Q: This site on a DUF3857 domain-containing protein from Bacteroidota mixes greasy side chains with charged and polar ones, many on loops. How can a helical minibinder bury the former without stranding the latter?

The target is: MKTAKQNLTITLMLIVLLSLTFNMTKAQLRTPSSVGKYEKGTVTLENGDKVEGYIYMDMMNPQEFQKRVNLIDEKAYEAYTAGEKVEDVVYDANDVQSFTLENGKKFKQARYVNLFAKRKQDQIPKKLLLEVVTEGKITVFKKYHHTQGIVSPYLPDRMKVNDADYVKWQENNFEILSQKEGEEAKNMSTINIKSLVGDNKTVLMNYAKNKYGFRNLFTKGPVFESSFQQDTLEAFTRMVEDYNNS

The starting binder is: MEEELKKLKENFEDFVQVYQEGMREATSPEEKEYVEEEFYKKIPKIIFLFKVLLDEELAEEEE

Co-folded model of the target and the binder:
């Protein structure tokens, strides 16, 4: 007779197995994309120096702007828009404190660890440039996932969509991280709301009363829809902003 | 809370079913790796929602 304990054991074994295996990924230069573009912005280096220019942003390959900044100056940008080839100045994420785009988005260096990674080497903390949603005593980040050549998470190459639809899907393909001042950024599997905000009784009470909307997430559609991740981010951000402003 | 727990259980069962279908339809090692990676990206969401449900249950007992 099978038991619920067997199902839980199978699930836990899959998590452990994913954490123990190694896949080699080869380093690649910037992948051509029909949606990548240079966006005006400012890089703040670890030494505090600011470099203005145009930063290459490609939502189809988010790992590229999370691992490094690819920047050109105004002269090179003019040449680029005239159809000429240009050479990026490259700043590794380890050398960048943050960068900002003219559209208002900010990316900040954070140490990230994925405890669910297959390989032990991939479980070592990495410095990445992550999009800042709100900043304060607790900072909320988006970390975009890389999804190579896939239109549907479970049906690769079975549906063809235009680039705009893919970018829209990819914009919601992220994990939520929180970072208390002086700590590592932590993903959802390690977030404990009572531990995170419990020293603020008002925020904890608002959470318990569903002021931020966390209980509404259970009545939404399937947990796996991309809109669900955005709804979760919004609820979490409301709570963190209350905490940061009090 | 019984209804919210039931909904979470149903969502998890659907999640497992989609994973199993993806693994059946994957025809190459690269496709299988993709399906596995997509599956494990979503585990933190499930854990988070379960924690939220537990927090609500404990708050009710204190009242």
């Amino acid at each position: 007779m099978k038991t619920a304990k067997q199902n839980l054991t199978i699930t836990l074994m899959l998590i452990v197995l994913l954490s123990l295996t190694f896949n080699m990924t080869k380093a690649q230069l910037r992948t051509p994309s029909s949606v990548g573009k240079y966006e005006k912005g400012t890089v703040t280096l670890e030494n505090g120096d600011k470099v203005e220019g145009y930063i290459y942003m490609d939502m189809m390959n988010p790992q590229e702007f999370q691992k490094r900044v690819n920047l050109i100056d105004e002269k090179a940008y003019e040449a680029y828009t005239a159809g000429e080839k240009v050479e990026d100045v490259v700043y590794d994420a380890n050398d960048v404190q943050s960068f900002t785009l003219e559209n208002g988005k900010k990316f900040k260096q954070a140490r990230y660890v994925n405890l669910f990674a297959k390989r032990k080497q991939d479980q070592i903390p990495k410095k990445l440039l992550l999009e800042v949603v709100t900043e304060g005593k607790i900072t909320v980040f988006k970390k975009y996932h890389h999804t190579q050549g896939i239109v549907s998470p479970y049906l690769p190459d079975r549906m063809k969509v235009n680039d705009a639809d893919y970018v829209k899907w990819q914009e919601n393909n992220f994990e939520i991280l929180s970072q208390k001042e002086g700590e590592e950024a932590k993903n959802m599997s390690t977030i404990n709301i009572k531990s995170l905000v419990g020293d603020n009784k008002t925020v904890l009470m608002n959470y318990a009363k569903n002021k931020y909307g966390f209980r509404n997430l259970f009545t939404k559609g399937p947990v796996f829809e991309s809109s669900f991740q955005q709804d979760t981010l919004e609820a979490f951000t409301r709570m963190v902003e209350d905490y940061n402003n009090s | 809370m019984e209804e919210e727990l039931k909904k979470l259980k149903e969502n998890f069962e659907d999640f497992v079913q989609v994973y199993q279908e993806g693994m059946r339809e994957a025809t190459s090692p690269e496709e299988k790796e993709y399906v596995e990676e997509e599956f494990y990206k979503k585990i933190p969401k499930i854990i988070f929602l379960f924690k939220v449900l537990l927090d609500e249950e404990l708050a009710e007992e204190e009242e």

A: Each design tests that by making substitutions in the best design so far, initially the starting binder, which has no reliably predicted pose. Every structure and binding outcome here is computed, not measured.

Q: Does the binder gain or lose affinity with Y40Q and L58V?

A: Neither; predicted affinity is about the same. Both sit in helix 2, and the binder finds no convincing placement before or after, so there are no contacts to interpret. The starting binder stays.

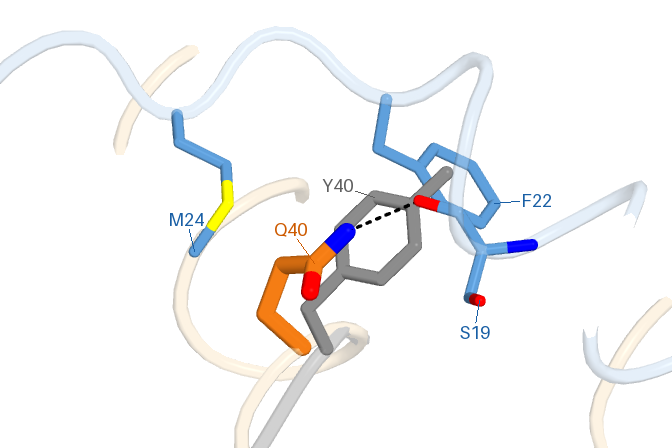
Y40Q near target S19, F22 and M24, with the old binder laid onto the new pose, the old side chain gray, the new one orange and target residues blue. Dashes in these pictures mark polar contacts in a single prediction; some don't hold up in repeat predictions, and the text doesn't count them.

Q: Which way does binding move with K41F and P44K?

A: Sharply upward in the prediction, and both are kept. A defined pose appears, with F41 of helix 2 against target H145, N173, F174 and E175. K44 lies along target F116, N187 and S189 and forms a salt bridge with E175. Losing a proline probably also steadies the helix, but the substitutions share the credit.

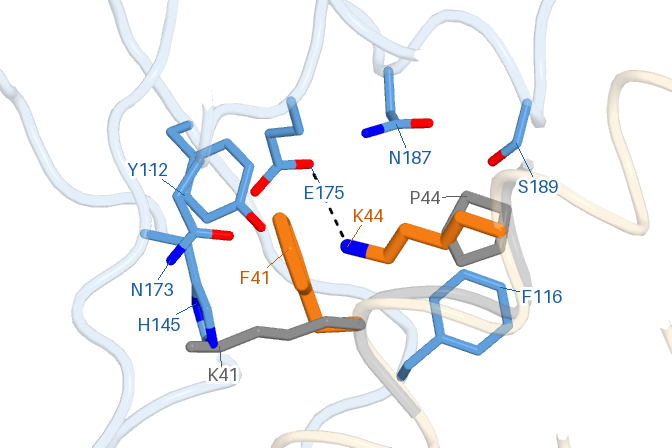
P44K and K41F with target Y112, F116, H145, N173, E175, N187 and S189.

Q: Does binding go down after E36S, F39Y, K44L and I47R?

A: Yes, it is predicted to, so they are dropped. S36 loses the salt bridge to target K118, and L44 the one to target E175. The pose shifts: Y39 meets target L18 and F22, while R47 reaches target I15, V16 and the S189 backbone. These contacts apparently cannot replace the charge pairs.

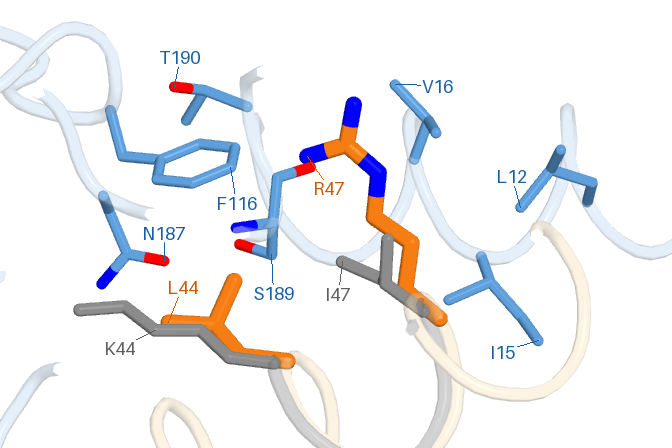
K44L and I47R, with the old binder laid onto the new pose, among target L12, I15, V16, F116, N187, S189 and T190.

Q: Does binding rise after E4G and F41W?

A: No, predicted binding falls, and neither is kept. In helix 1, G4 only grazes target F218, which E4 rested against. W41 retains target H145 but loses N173, F174 and E175, and binder E38 loses its hydrogen bond to H145. Tryptophan may be too bulky here, though glycine could also loosen its helix.

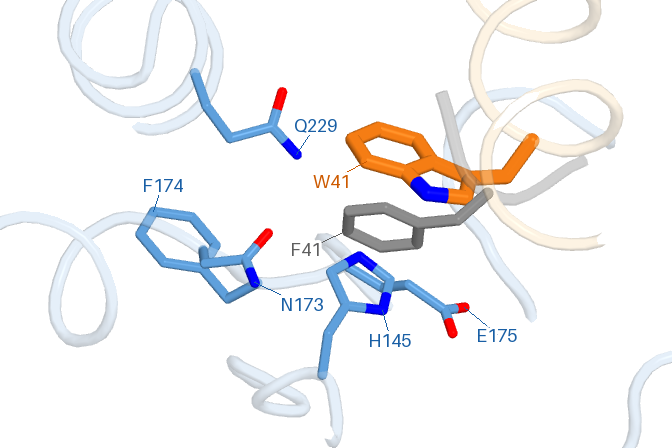
F41W with target H145, N173, F174, E175 and Q229.

Q: What do Y34Q and A59F do to complex formation?

A: They are predicted to favor it, and both carry forward. Q34 stays against target Q148, as tyrosine did, and adds a hydrogen bond. Near the end of helix 2, alanine hardly reached target A208, whereas F59 covers K194, Y207 and A208. Either the amide pairing or the broader nonpolar contact could be responsible.

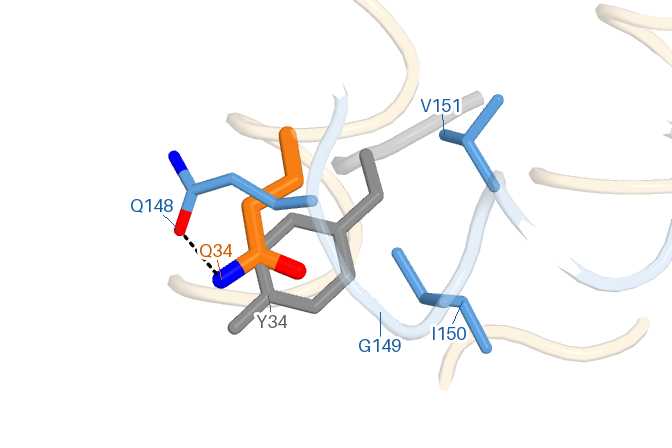
Y34Q with target Q148, G149, I150 and V151.

Q: Does E56L hurt binding?

A: No, it is predicted to help, and it is kept. E56 formed a salt bridge with target R215. L56 lies against both F214 and R215 of the target and hydrogen-bonds to R215 through its backbone, while binder E60 takes over the salt bridge. The binder seems to gain a nonpolar contact without giving up the charge pair.

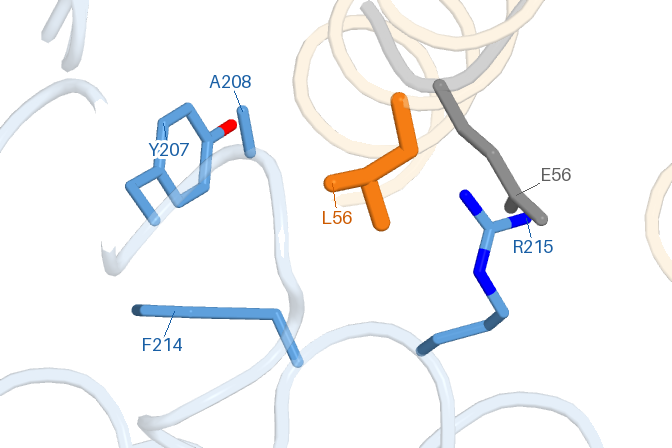
E56L with target Y207, A208, F214 and R215.

Q: Is affinity gained or lost with V18A and F48K?

A: Much is lost, by prediction, and both are discarded. A18 still touches target Y154, as valine did. F48 sat among target M188, I191, I193 and T232; K48 hydrogen-bonds to the backbone of M188 and I191, and the pose shifts. Putting a charge in that greasy pocket is the likely cost, although V18A may contribute.

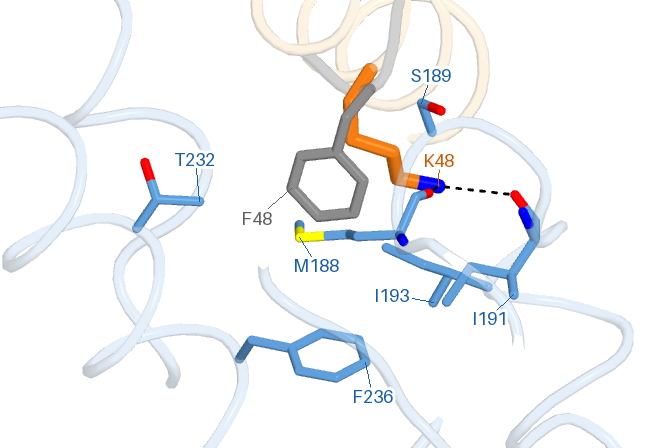
F48K with target M188, S189, I191, I193, T232 and F236.

Q: In which direction do F15L, E30F, E37K and L58E take binding?

A: Upward, as modelled, making this the best design so far. L15 keeps phenylalanine's contact with target F224. Positions 30 and 58 previously had no stable partner; now F30 rests on target Q148 and E58 pairs with target K194. Where E37 only brushed target H145 and Q148, K37 lies along H145 and hydrogen-bonds to the H146 backbone. The pose also shifts, so no substitution can be singled out.

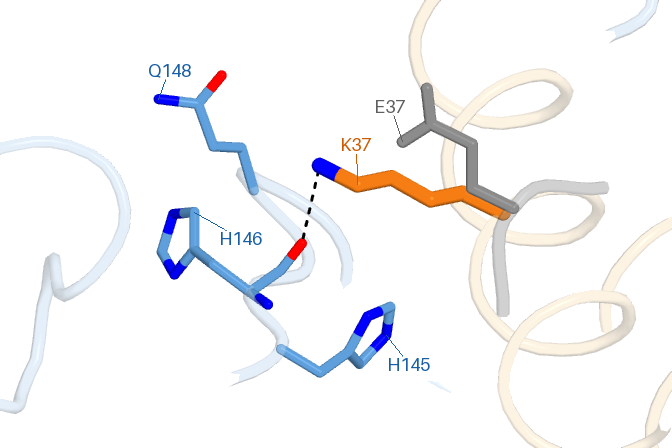
E37K with target H145, H146 and Q148.

Q: After E31F, K42F, D55Y and F59V, does binding go down?

A: No, it is predicted to stay about level, and they are not adopted. F31 trades target I150 for V151, and F42 adds target Y154 and V223 to lysine's contact with F224. Y55 spreads onto target I193 and L204 but loses aspartate's hydrogen bond to Y207. V59 reaches target L204 while giving up K194 and Y207. Gains and losses may cancel.

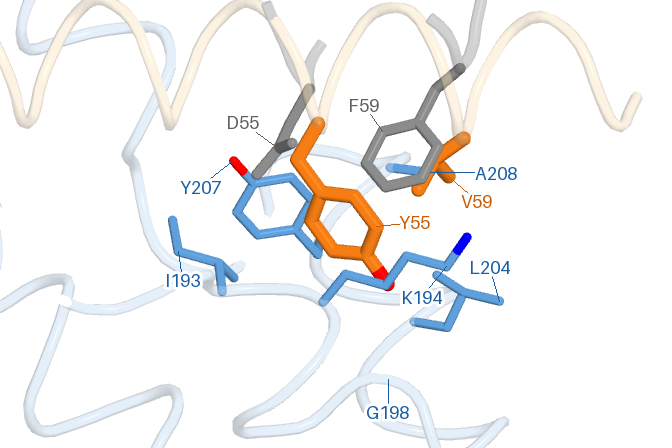
D55Y and F59V with target I193, K194, G198, L204, Y207 and A208.

Q: Do K44D and V52M raise binding?

A: No, the prediction has it falling, so both are dropped. D44 hydrogen-bonds to target M188 and S189, but replaces the salt bridge to E175 with a nearby like charge and loses the hydrogen bond to Y112. M52 adds target Y207 to valine's F214 and F218. Repulsion plausibly outweighs the new contacts, though its effect is not isolated.

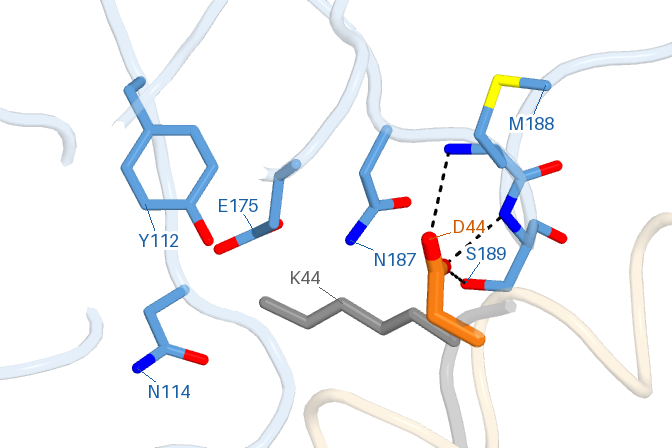
K44D with target Y112, N114, E175, N187, M188 and S189.

Q: How should I43L, K44P, F48Y and L49A affect complex formation?

A: They are expected to disfavor it, and none is kept. L43 loses a faint contact with target F116. P44 touches F116 but cannot pair with target E175, and may distort the helix. Y48 gains target F214 but loses I191, I193 and F236. The smaller A49 retains target F218 but not V223 or F228. Any of these could contribute.

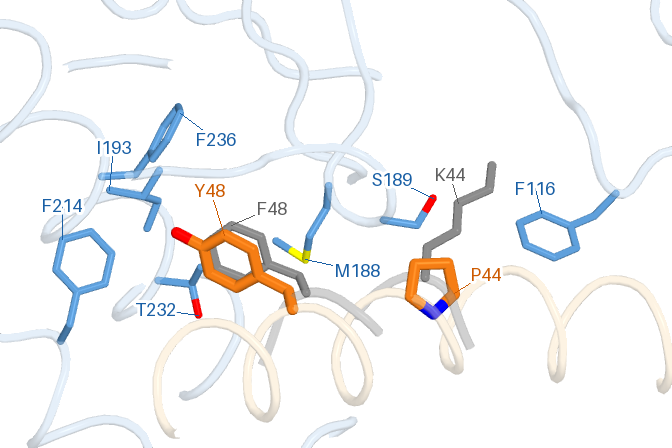
F48Y and K44P with target F116, M188, S189, I193, F214, T232 and F236.

Q: Is N11Q harmful to binding?

A: Yes, predicted binding suffers, so N11 stays. From helix 1, asparagine hydrogen-bonds to the backbone of target V223. Glutamine still touches V223 but loses that bond, suggesting that the extra methylene puts the same amide out of position.

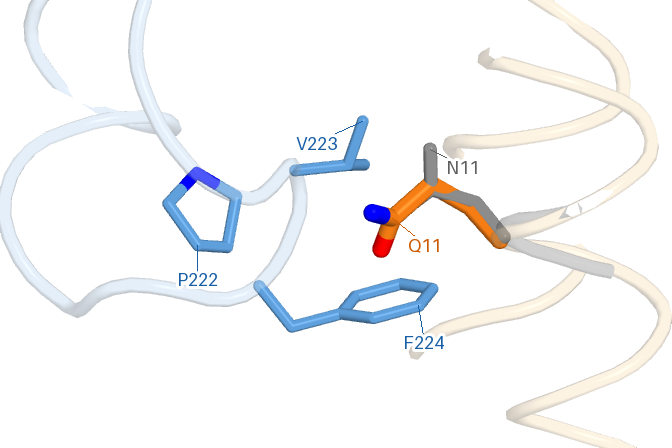
N11Q, with the old binder laid onto the new pose, beside target P222, V223 and F224.

Q: Does the K42H variant gain or lose affinity?

A: It gains predicted affinity and becomes the best design so far. Lysine contacted target F224; histidine contacts both F224 and Y154. Helix 1 also adjusts, with the L15 backbone hydrogen-bonding to target Y154, though some hydrogen bonds elsewhere are lost. A ring may suit this aromatic pair. F42 reached both too, and its companion substitutions may have masked a benefit.

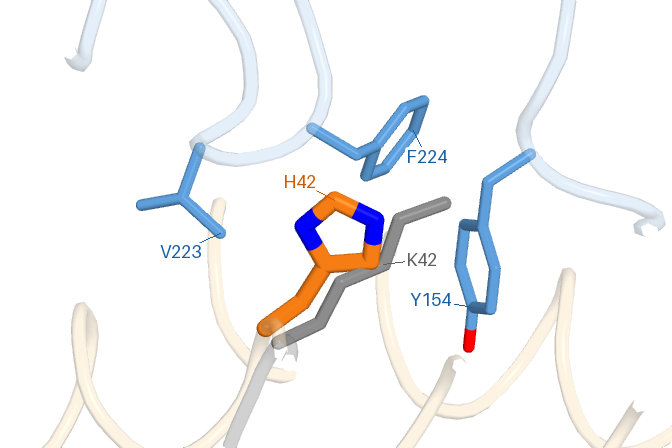
K42H with target Y154, V223 and F224.

Q: Which way does binding go with E4Q, L8F, E38K and F39N?

A: Downward in the prediction, and all are discarded. Q4 loses a salt bridge to target R215, F8 meets target F218 just as leucine did, and N39 loses a marginal contact with target Y154. E38 hydrogen-bonded to target H145 and T147 and lay against S152 and Y154, whereas K38 finds no lasting partner. Losing the two acids seems the likeliest cause.

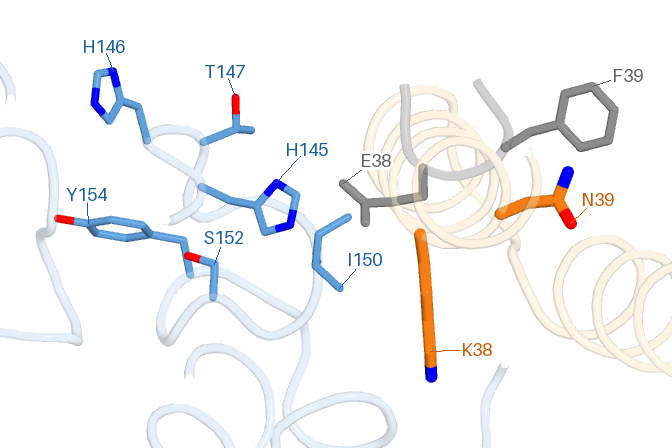
E38K and F39N with target H145, H146, T147, I150, S152 and Y154.

Q: Does binding drop after V35I?

A: No, predicted binding stays about level, and V35 remains. Both side chains rest on target P153, so the extra carbon apparently finds nothing more to cover.

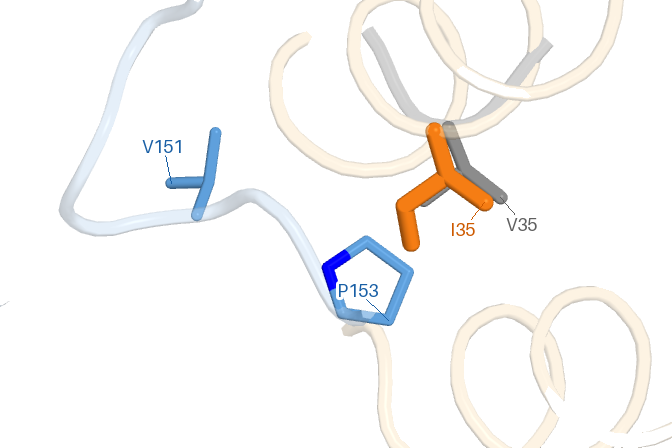
V35I with target V151 and P153.

Q: Which design is best overall?

A: The one completed by K42H, which also carries F15L, E30F, Y34Q, E37K, K41F, P44K, E56L, L58E and A59F. It is predicted to bind far better than the start, with a confidently modelled interface.

Its sequence is: MEEELKKLKENFEDLVQVYQEGMREATSPFEKEQVEKEFYFHIKKIIFLFKVLLDLEEFEEEE

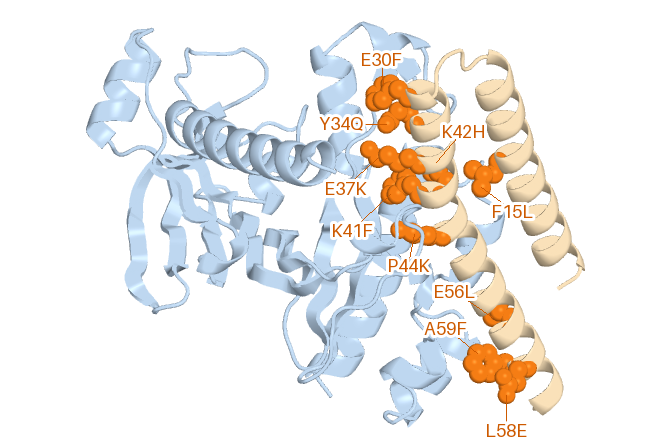
The whole final complex, with the target pale blue, the binder pale orange and side chains that differ from the start as orange spheres.

Q: What does this target want from a binder?

A: The predictions favor a nonpolar face on helix 2: F41 against target H145 and F174, F48 among target M188, I193 and F214, L49 by target F218 and F228, L56 by target R215, and F59 on target Y207. They also favor histidine at binder position 42, against target Y154 and F224.

Around that face they favor matched polar groups: K44 for target E175, E38 for target H145 and T147, E36 for target K118, E58 for target K194, E4 and E60 for target R215, and the short amide of N11 for the target's V223 backbone.

They disfavor glutamine at binder position 11, as well as designs that replace K44, put lysine at 38 or 48, or enlarge F41 to tryptophan. Only N11Q, E56L, K42H and V35I are tested alone, so the other preferences are inferred from grouped substitutions and modelled contacts.